Side chains at the interface of a minibinder for Transposase B

The starting design was a 63-residue minibinder, modelled with two helices lying against Transposase B from Synechococcales.

Target sequence, possibly a single domain of the protein: MAYRLLRREGWTVNHKRVQRLWREEGLQRPTPRKQKRARPADGSVRRRRAEHPHQVWAMDFQFDATADGRRLKFLNVIDEHSRFCLAIRVGRRCKAKDVVAVLEELTSLYPAPAFIRSDNGPEFIAQALRDWCEASTTTSTAYIKPGSPWENGFAESFNGRFRDEFLNTELFTTAPEAQILADRWRWEYNSLRPHSALQGLTPLEAAQQGAAA

Starting binder sequence: ELEKLKRELREANRQMKRYKKLYYEAKAAGDPKAKKYFNKMTLYALEMFLLQFKIFKEEEKQQ

Folding the sequences together gives this model.
Amino acid sequence: MAYRLLRREGWTVNHKRVQRLWREEGLQRPTPRKQKRARPADGSVRRRRAEHPHQVWAMDFQFDATADGRRLKFLNVIDEHSRFCLAIRVGRRCKAKDVVAVLEELTSLYPAPAFIRSDNGPEFIAQALRDWCEASTTTSTAYIKPGSPWENGFAESFNGRFRDEFLNTELFTTAPEAQILADRWRWEYNSLRPHSALQGLTPLEAAQQGAAA
Amino acid sequence: ELEKLKRELREANRQMKRYKKLYYEAKAAGDPKAKKYFNKMTLYALEMFLLQFKIFKEEEKQQ
């Protein structure tokens, strides 16, 4: 597949949005309510954490709309070890075939993960992931059932940051334009954004470090 | 410059595909070299990502 170079045309259109971004800085989506986590009684359950890149990929969904109110669906794929954002797919719809297409593209570039998880997607997506894992005999990727003892929160943390830094600061005219803007944000996020959870590394640096051993 | 970056991207892609093939062949055979190929494939994919970012930034300058 040709890489993102085919999306250059939409980037040119985005100059008007950059100017609006500077003027609209005061608009924010409602902050998700803080939820107090129940503390386990001591006998704490230790949650599994991804130990290397491409061990666990998390898929999560976010929604927004174009300026004229048309629905946008964002499918985000994150590597849970490095926090690297592997993909952001934007469309008016997100069907099972679209999820599979993202997985096929990603596994054409990166080693297939040992595990795939999606905690907030509709059931048809969960079924598509299970079917893809079962059919993909050469990759040996397994689907993680909801509620499994894996540490959760990387994808939710990503989605909150994605909403605050990207969705709330951009005005989308079309889904293709939103895709190009999302590709730019993903590159900046992976390459320029230090994370305290990564001890100050960017996701790109963490991914490189994990693969150099 | 832009043409150099594009050449580097094509080379990184060729190497990534080479190590992808080696990785899955070694994995299927239970060959312990599979881990080395896994890492090489990953590093070339990340180099492609970085080069695409550099190409994007270079093209932005020319607008």

Helix 2 made most of the contacts. Its Phe38, Met41 and Ala45 lay along the target loop holding Tyr110 and Pro111, its Leu46 met the target's Phe84 and Leu204, and its Phe49, Phe53 and Phe56 gathered around the target's Trp187. Helix 1 reached the target through Met16, Tyr24 and Lys27.

All structures and changes in binding were computed by a predictive model, and none was measured experimentally. Each design was made from the running best and compared with it, and every substitution was in the binder.

1. Phe53Arg replaced a helix 2 ring that rested on the target's Trp187 and Ser191. It was predicted to be strongly deleterious. The binder could no longer be placed reliably, so there were no new contacts to read. A flexible, charged side chain probably made a poor substitute for a ring beside tryptophan.

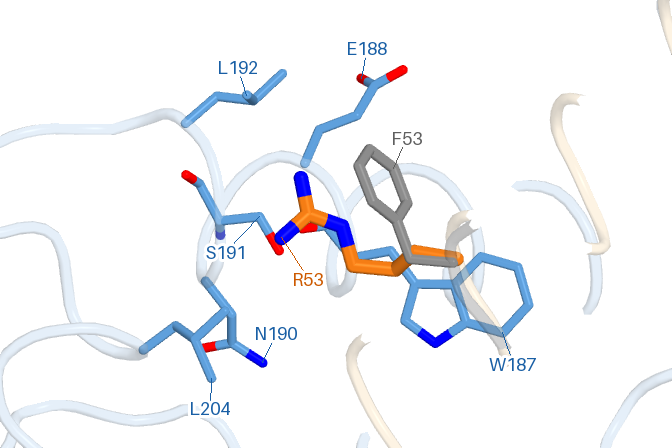
Phe53Arg laid onto the earlier pose, with the old side chain gray, the new one orange and target residues, including Trp187 and Ser191, blue. The close-ups each come from a single predicted structure, whose polar contacts are dashed; the discussion ignores those that don't recur across predictions.

2. Phe38Met changed a helix 2 residue lying against the target's Pro111. The design came out ahead in the prediction and became the running best. Methionine kept the proline contact, and the binder's Thr42 gained a hydrogen bond to the target's His54. A more pliable hydrophobic side chain may have let the helix settle better.

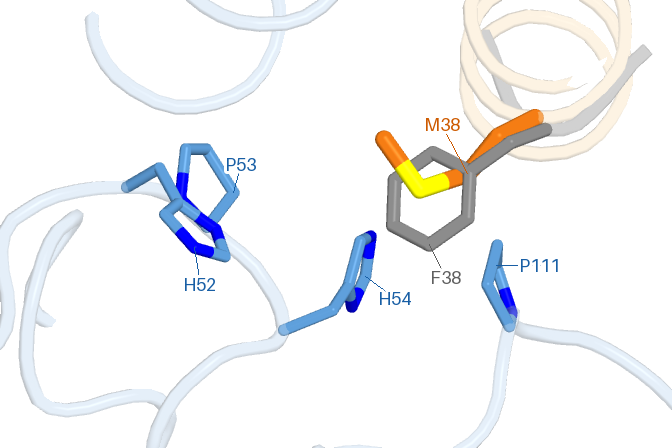
Phe38Met beside the target's His54 and Pro111.

3. Met41Trp enlarged a helix 2 residue that touched the target's Leu109, Tyr110 and Pro111. The predicted effect was positive, and the substitution was carried forward. Tryptophan kept those neighbours and hydrogen-bonded to the backbone of the target's Leu109. On helix 1, Lys20 gained a hydrogen bond to the target's Ser108 backbone, while the binder's Met16 loosened and its Tyr24 and Lys27 lost their hydrogen bonds. The broad indole ring, with an NH donor that methionine lacks, plausibly helped outweigh the losses.

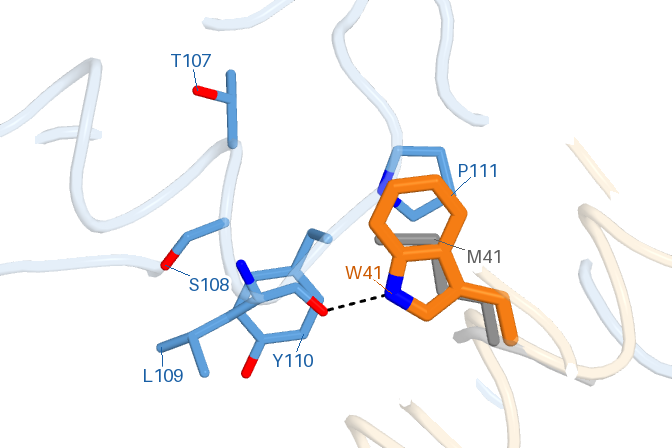
Met41Trp with the target's Leu109, Tyr110 and Pro111.

4. Asn39Leu made a polar helix 2 residue next to the target's Ala211 hydrophobic. This design came out far behind in the prediction. No dependable binding arrangement emerged, and the asparagine's modest contact did not explain so large an effect.

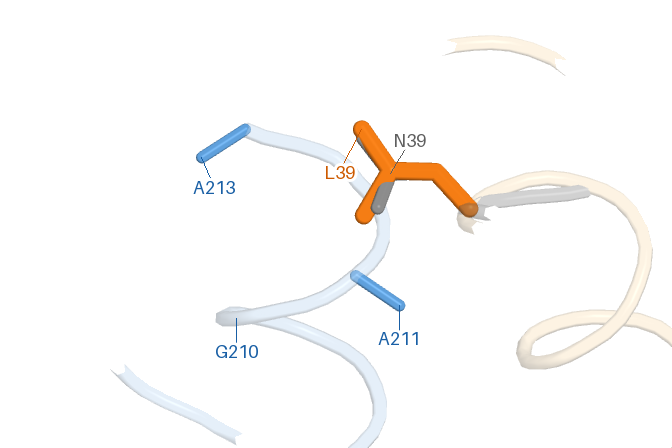
Asn39Leu laid onto the earlier pose, near the target's Gly210, Ala211 and Ala213.

5. Phe49Trp and Phe56Arg were made together on helix 2. The first ring had contacted the target's Phe84, Arg186, Trp187, Asn190 and Leu204, and the second its Arg184 and Trp187. The predicted effect was strongly negative. The binder shifted, its Trp49 retained only the target's Leu204, and its Arg56 found no lasting partner. Crowding at 49, loss of the ring at 56, or both could have been responsible.

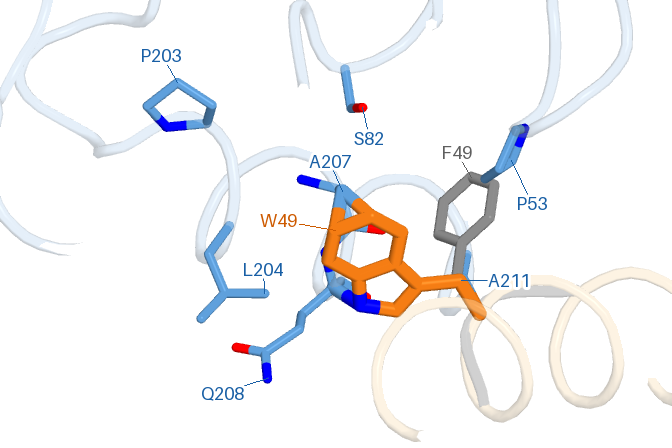
Phe49Trp near the target's Leu204 and Ala207, with the old binder laid onto the new pose.

6. Asn39His, beside the target's Ala211, was paired with Phe49Trp, at the site lined by the target's Phe84 and Trp187. The pair was predicted to be strongly deleterious. Yet histidine hydrogen-bonded to the target's Ala211 backbone, and tryptophan kept most of the old contacts, trading the target's Arg186 for Ser191, which the binder's Phe53 lost. The larger ring may have displaced its neighbour, but the contacts did not clearly explain the result.

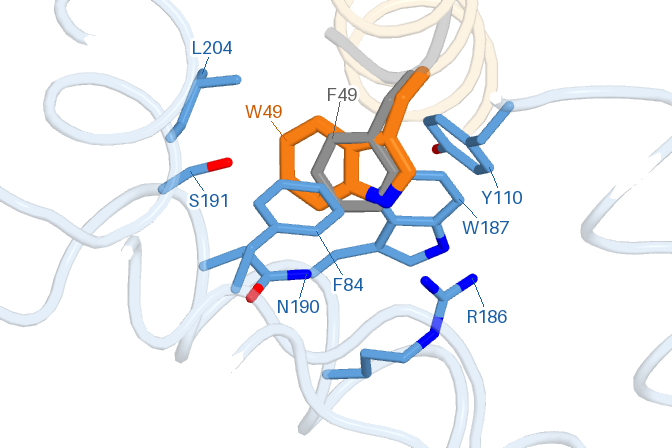
Phe49Trp among the target's Phe84, Trp187, Asn190 and Ser191.

7. Met16His altered a helix 1 residue that grazed the target's Ser108 and Leu109, while Trp41Val removed the indole from the target's Leu109 to Pro111 stretch. The design fell far behind in the prediction. The binder sat differently, with both new residues meeting the target's Glu177 and valine also touching its Thr173. Losing the indole's packing and hydrogen bond was a plausible cause, though it was not tested alone.

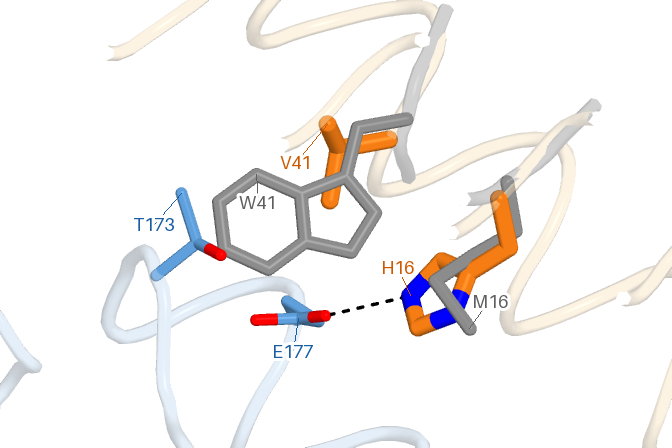
Trp41Val and Met16His by the target's Thr173 and Glu177, with the old binder laid onto the new pose.

8. Tyr24His changed a helix 1 residue in faint contact with the target's Thr138, and Phe56Leu removed the ring lying on the target's Arg184 and Trp187. Their predicted effect was large and negative. The binder's position became uncertain. Both designs lacking its Phe56 had fared badly, suggesting that this ring mattered, although each carried a second substitution.

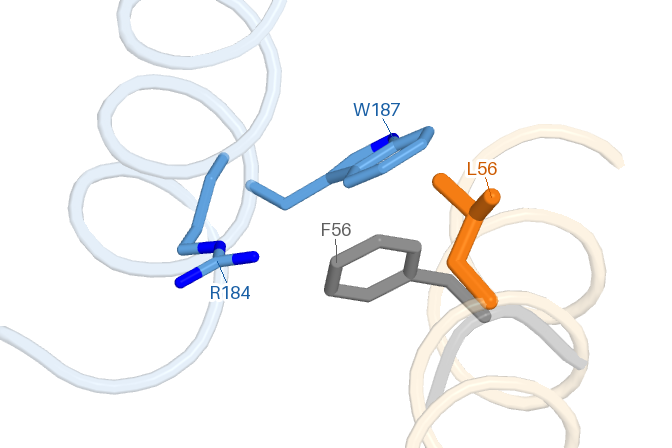
Phe56Leu laid onto the earlier pose, beside the target's Arg184 and Trp187.

9. Leu43Trp added bulk where helix 2 met the target's Gln208 and Ala211. It was predicted to be deleterious. Tryptophan touched the same residues, so the contacts offered no clear reason; perhaps the large ring was harder to accommodate.

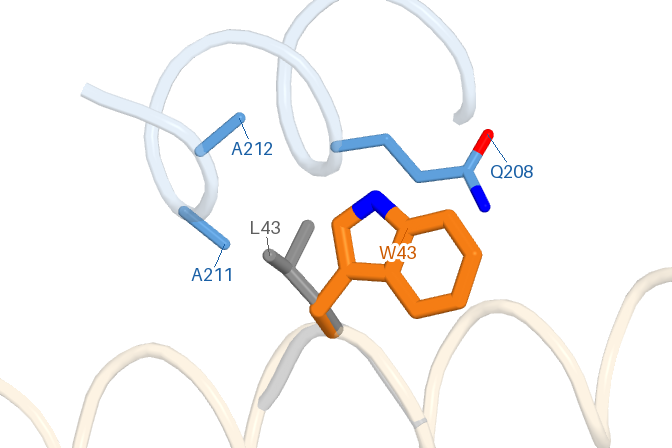
Leu43Trp near the target's Gln208, Ala211 and Ala212, with the old binder laid onto the new pose.

10. Leu46Asp put a charge at the helix 2 position nestled among the target's Phe84, Leu204, Ala207 and Gln208. The design came out behind in the prediction. Of those target residues, aspartate reached only Gln208. A short carboxylate, costly to remove from water, probably suited this largely hydrophobic patch poorly.

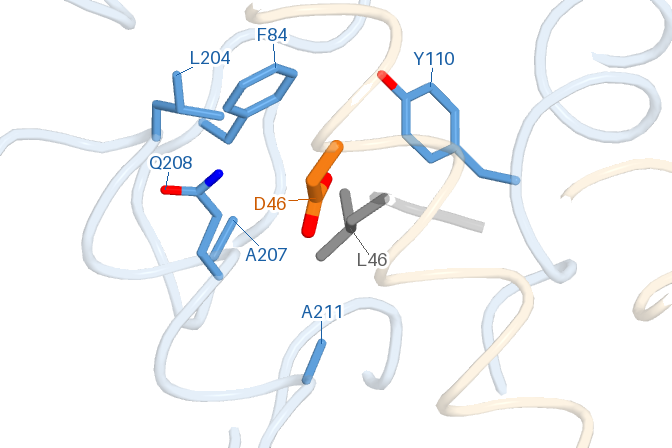
Leu46Asp with the target's Phe84, Leu204, Ala207 and Gln208.

11. Leu43Phe and Phe53Trp enlarged two helix 2 residues, the first touching the target's Gln208 and Ala211, the second its Trp187, Ser191 and Leu192. Together they were predicted to be strongly deleterious. The binder moved, and neither new ring held a stable contact. Extra bulk at either site may have prevented the original fit.

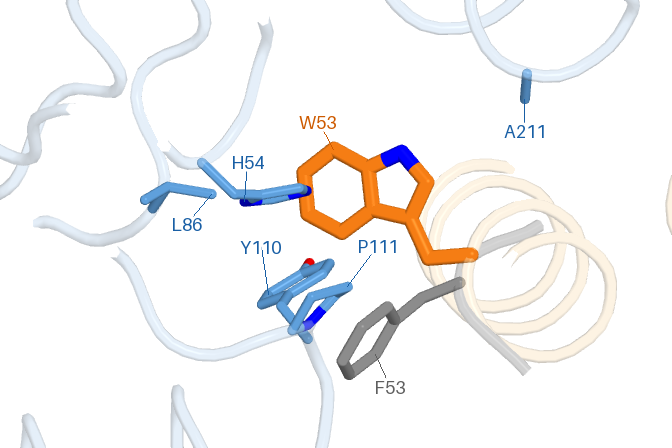
Phe53Trp and the target's His54, Tyr110 and Pro111, with the old binder laid onto the new pose.

12. Ala45Gly removed the helix 2 methyl group that met the target's Tyr110. It was predicted to be neutral and was not kept. Glycine only brushed the target, and the binder's Lys20 lost its hydrogen bond, but its Met16 and Leu46 picked up the target's Leu109 and Tyr110, respectively. These gains and losses may have cancelled.

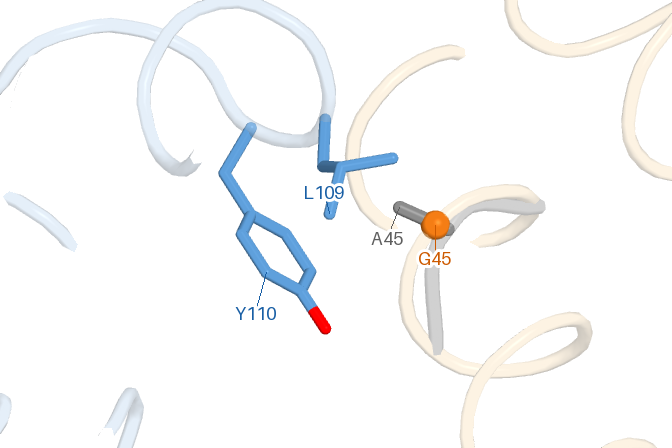
Ala45Gly beside the target's Leu109 and Tyr110.

13. Met16Arg replaced the helix 1 residue that skimmed the target's Ser108 and Leu109, and Lys57Leu changed a helix 2 residue with no consistent target contact. The pair was predicted to be beneficial and gave the new running best. Arginine hydrogen-bonded to the target's Ser108 backbone and lay against its Leu109, while the binder's Leu57 still had no regular partner. Arginine's long stem and donor-rich tip offered the likelier explanation, but leucine could also have stabilized its helix, and neither was tried alone.

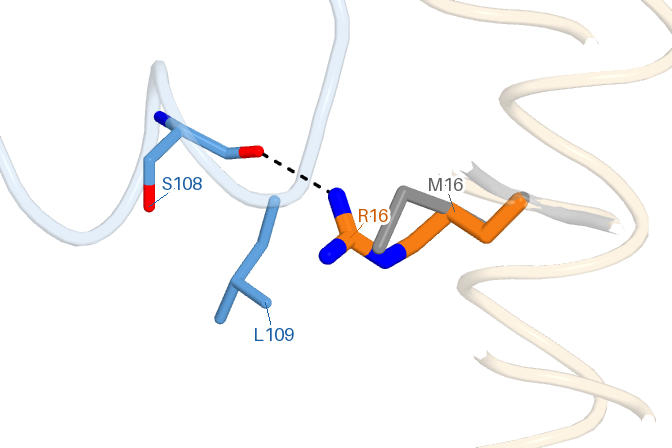
Met16Arg with the target's Ser108 and Leu109.

14. Tyr24Phe removed the hydroxyl from a helix 1 ring now resting on the target's Thr138, and Leu50Asp put a charge where helix 2 met the target's Leu204. The design came out level in the prediction, leaving the running best unchanged. Phenylalanine made only glancing contact, while aspartate kept the leucine's partner. Position 50 was perhaps exposed enough for a charge to stay hydrated.

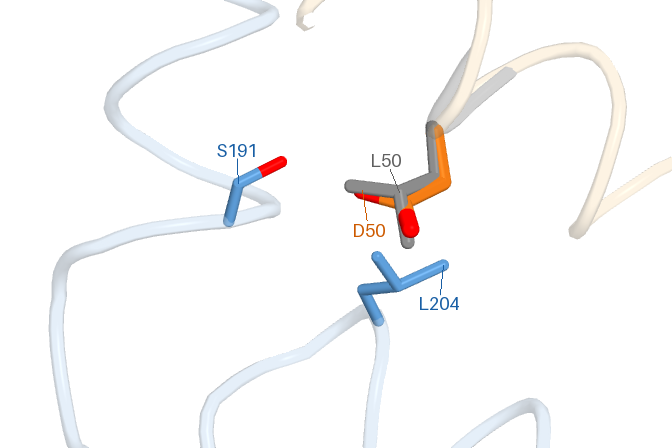
Leu50Asp near the target's Ser191 and Leu204.

15. Phe49Val and Phe53Leu removed two rings flanking the target's Trp187. The first had also touched the target's Phe84, Arg186 and Asn190, and the second its Glu188, Ser191 and Leu192. The predicted effect was negative. Valine retained only the target's Phe84, and leucine scarcely reached its Ser191. Hydrophobic character apparently did not suffice without the reach of the rings.

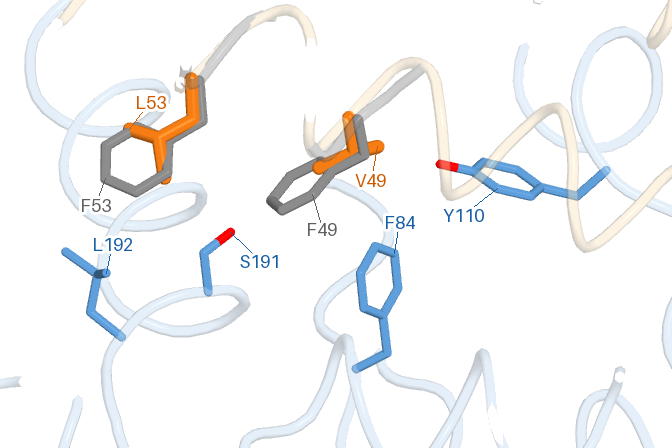
Phe49Val and Phe53Leu near the target's Phe84 and Ser191, with the old binder laid onto the new pose.

16. Leu46Gln and Phe49Leu changed the helix 2 residues that shared the target's Phe84 and extended to its Leu204 and Trp187, respectively. This design finished far behind in the prediction. Both new side chains kept the shared contact but lost the other, and the binder slid, bringing its Phe53 onto the target's Asp183 and Arg184. Added polarity at 46, a smaller side chain at 49, or both may have loosened the helix.

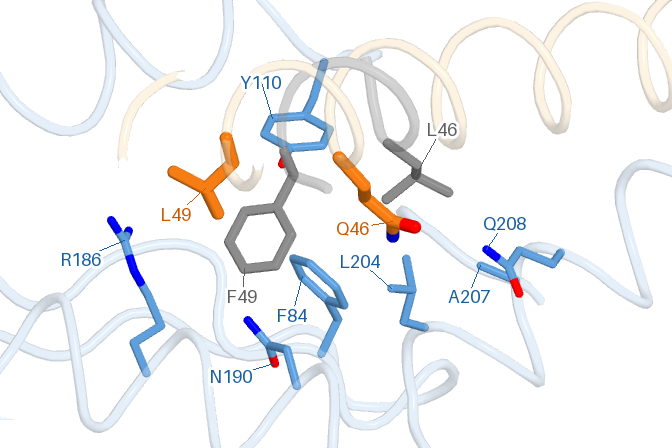
Phe49Leu and Leu46Gln among the target's Phe84, Tyr110, Arg186 and Leu204.

17. Leu50Tyr placed a ring where helix 2 touched the target's Leu204. The substitution was predicted to be neutral and was not carried forward. Tyrosine kept the same partner, as aspartate had, consistent with a tolerant position at the rim of the interface.

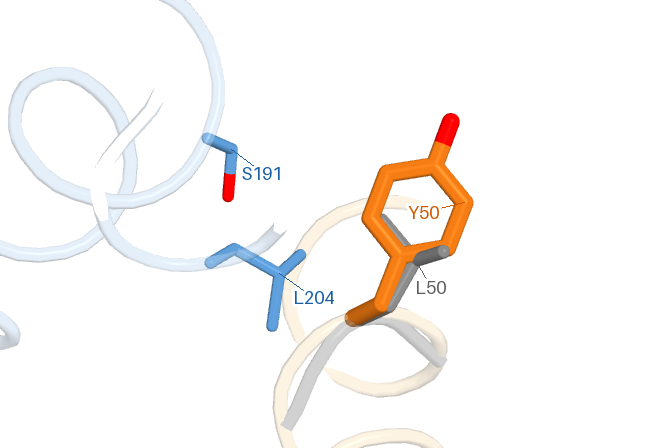
Leu50Tyr beside the target's Ser191 and Leu204.

18. Glu60Lys reversed a charge near the end of helix 2 that formed a salt bridge with the target's Arg184. The prediction showed little change, and the running best stood. Lysine made no persistent contact. The lost bridge had probably contributed little, as is common for ion pairs exposed to water.

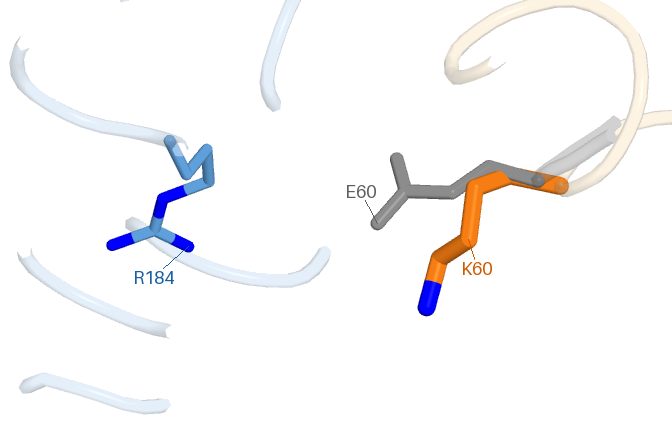
Glu60Lys with the target's Arg184.

The best design overall was design 13, carrying Phe38Met, Met41Trp, Met16Arg and Lys57Leu. It came out far ahead of the starting design in the prediction, with a confidently modelled interface.

Final binder sequence: ELEKLKRELREANRQRKRYKKLYYEAKAAGDPKAKKYMNKWTLYALEMFLLQFKIFLEEEKQQ

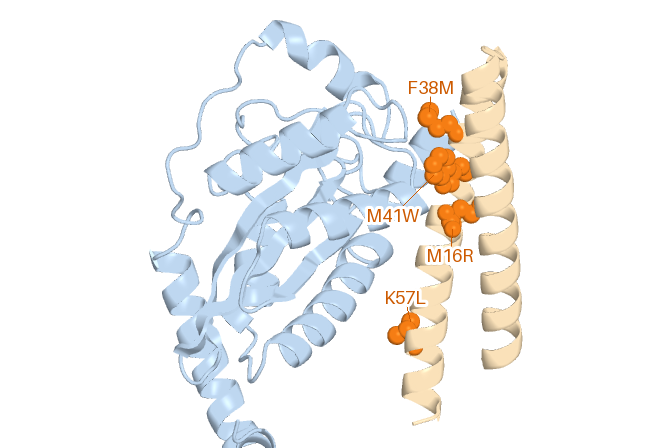
The whole final complex, with the target pale blue, the binder pale orange and side chains that differ from the start as orange spheres.

Against this target, the predictions favored a closely fitted hydrophobic face on binder helix 2: leucine at 46 against the target's Phe84 and Leu204, and phenylalanines at 49, 53 and 56 around its Trp187. The evidence for 49 and 56 came only from paired substitutions. Along the target's Ser108 to Pro111 stretch, they favored a flexible methionine at 38 and side chains that combined packing with a hydrogen bond to the target backbone, namely tryptophan at 41 and probably arginine at 16.

Binder positions 45, 50 and 60 tolerated the substitutions tried, whereas 39 was best left as asparagine and 43 as leucine. The predictions argued against aspartate at 46, arginine at 53, and designs that swapped the helix 2 phenylalanines around the target's Trp187 for either bulkier or smaller side chains.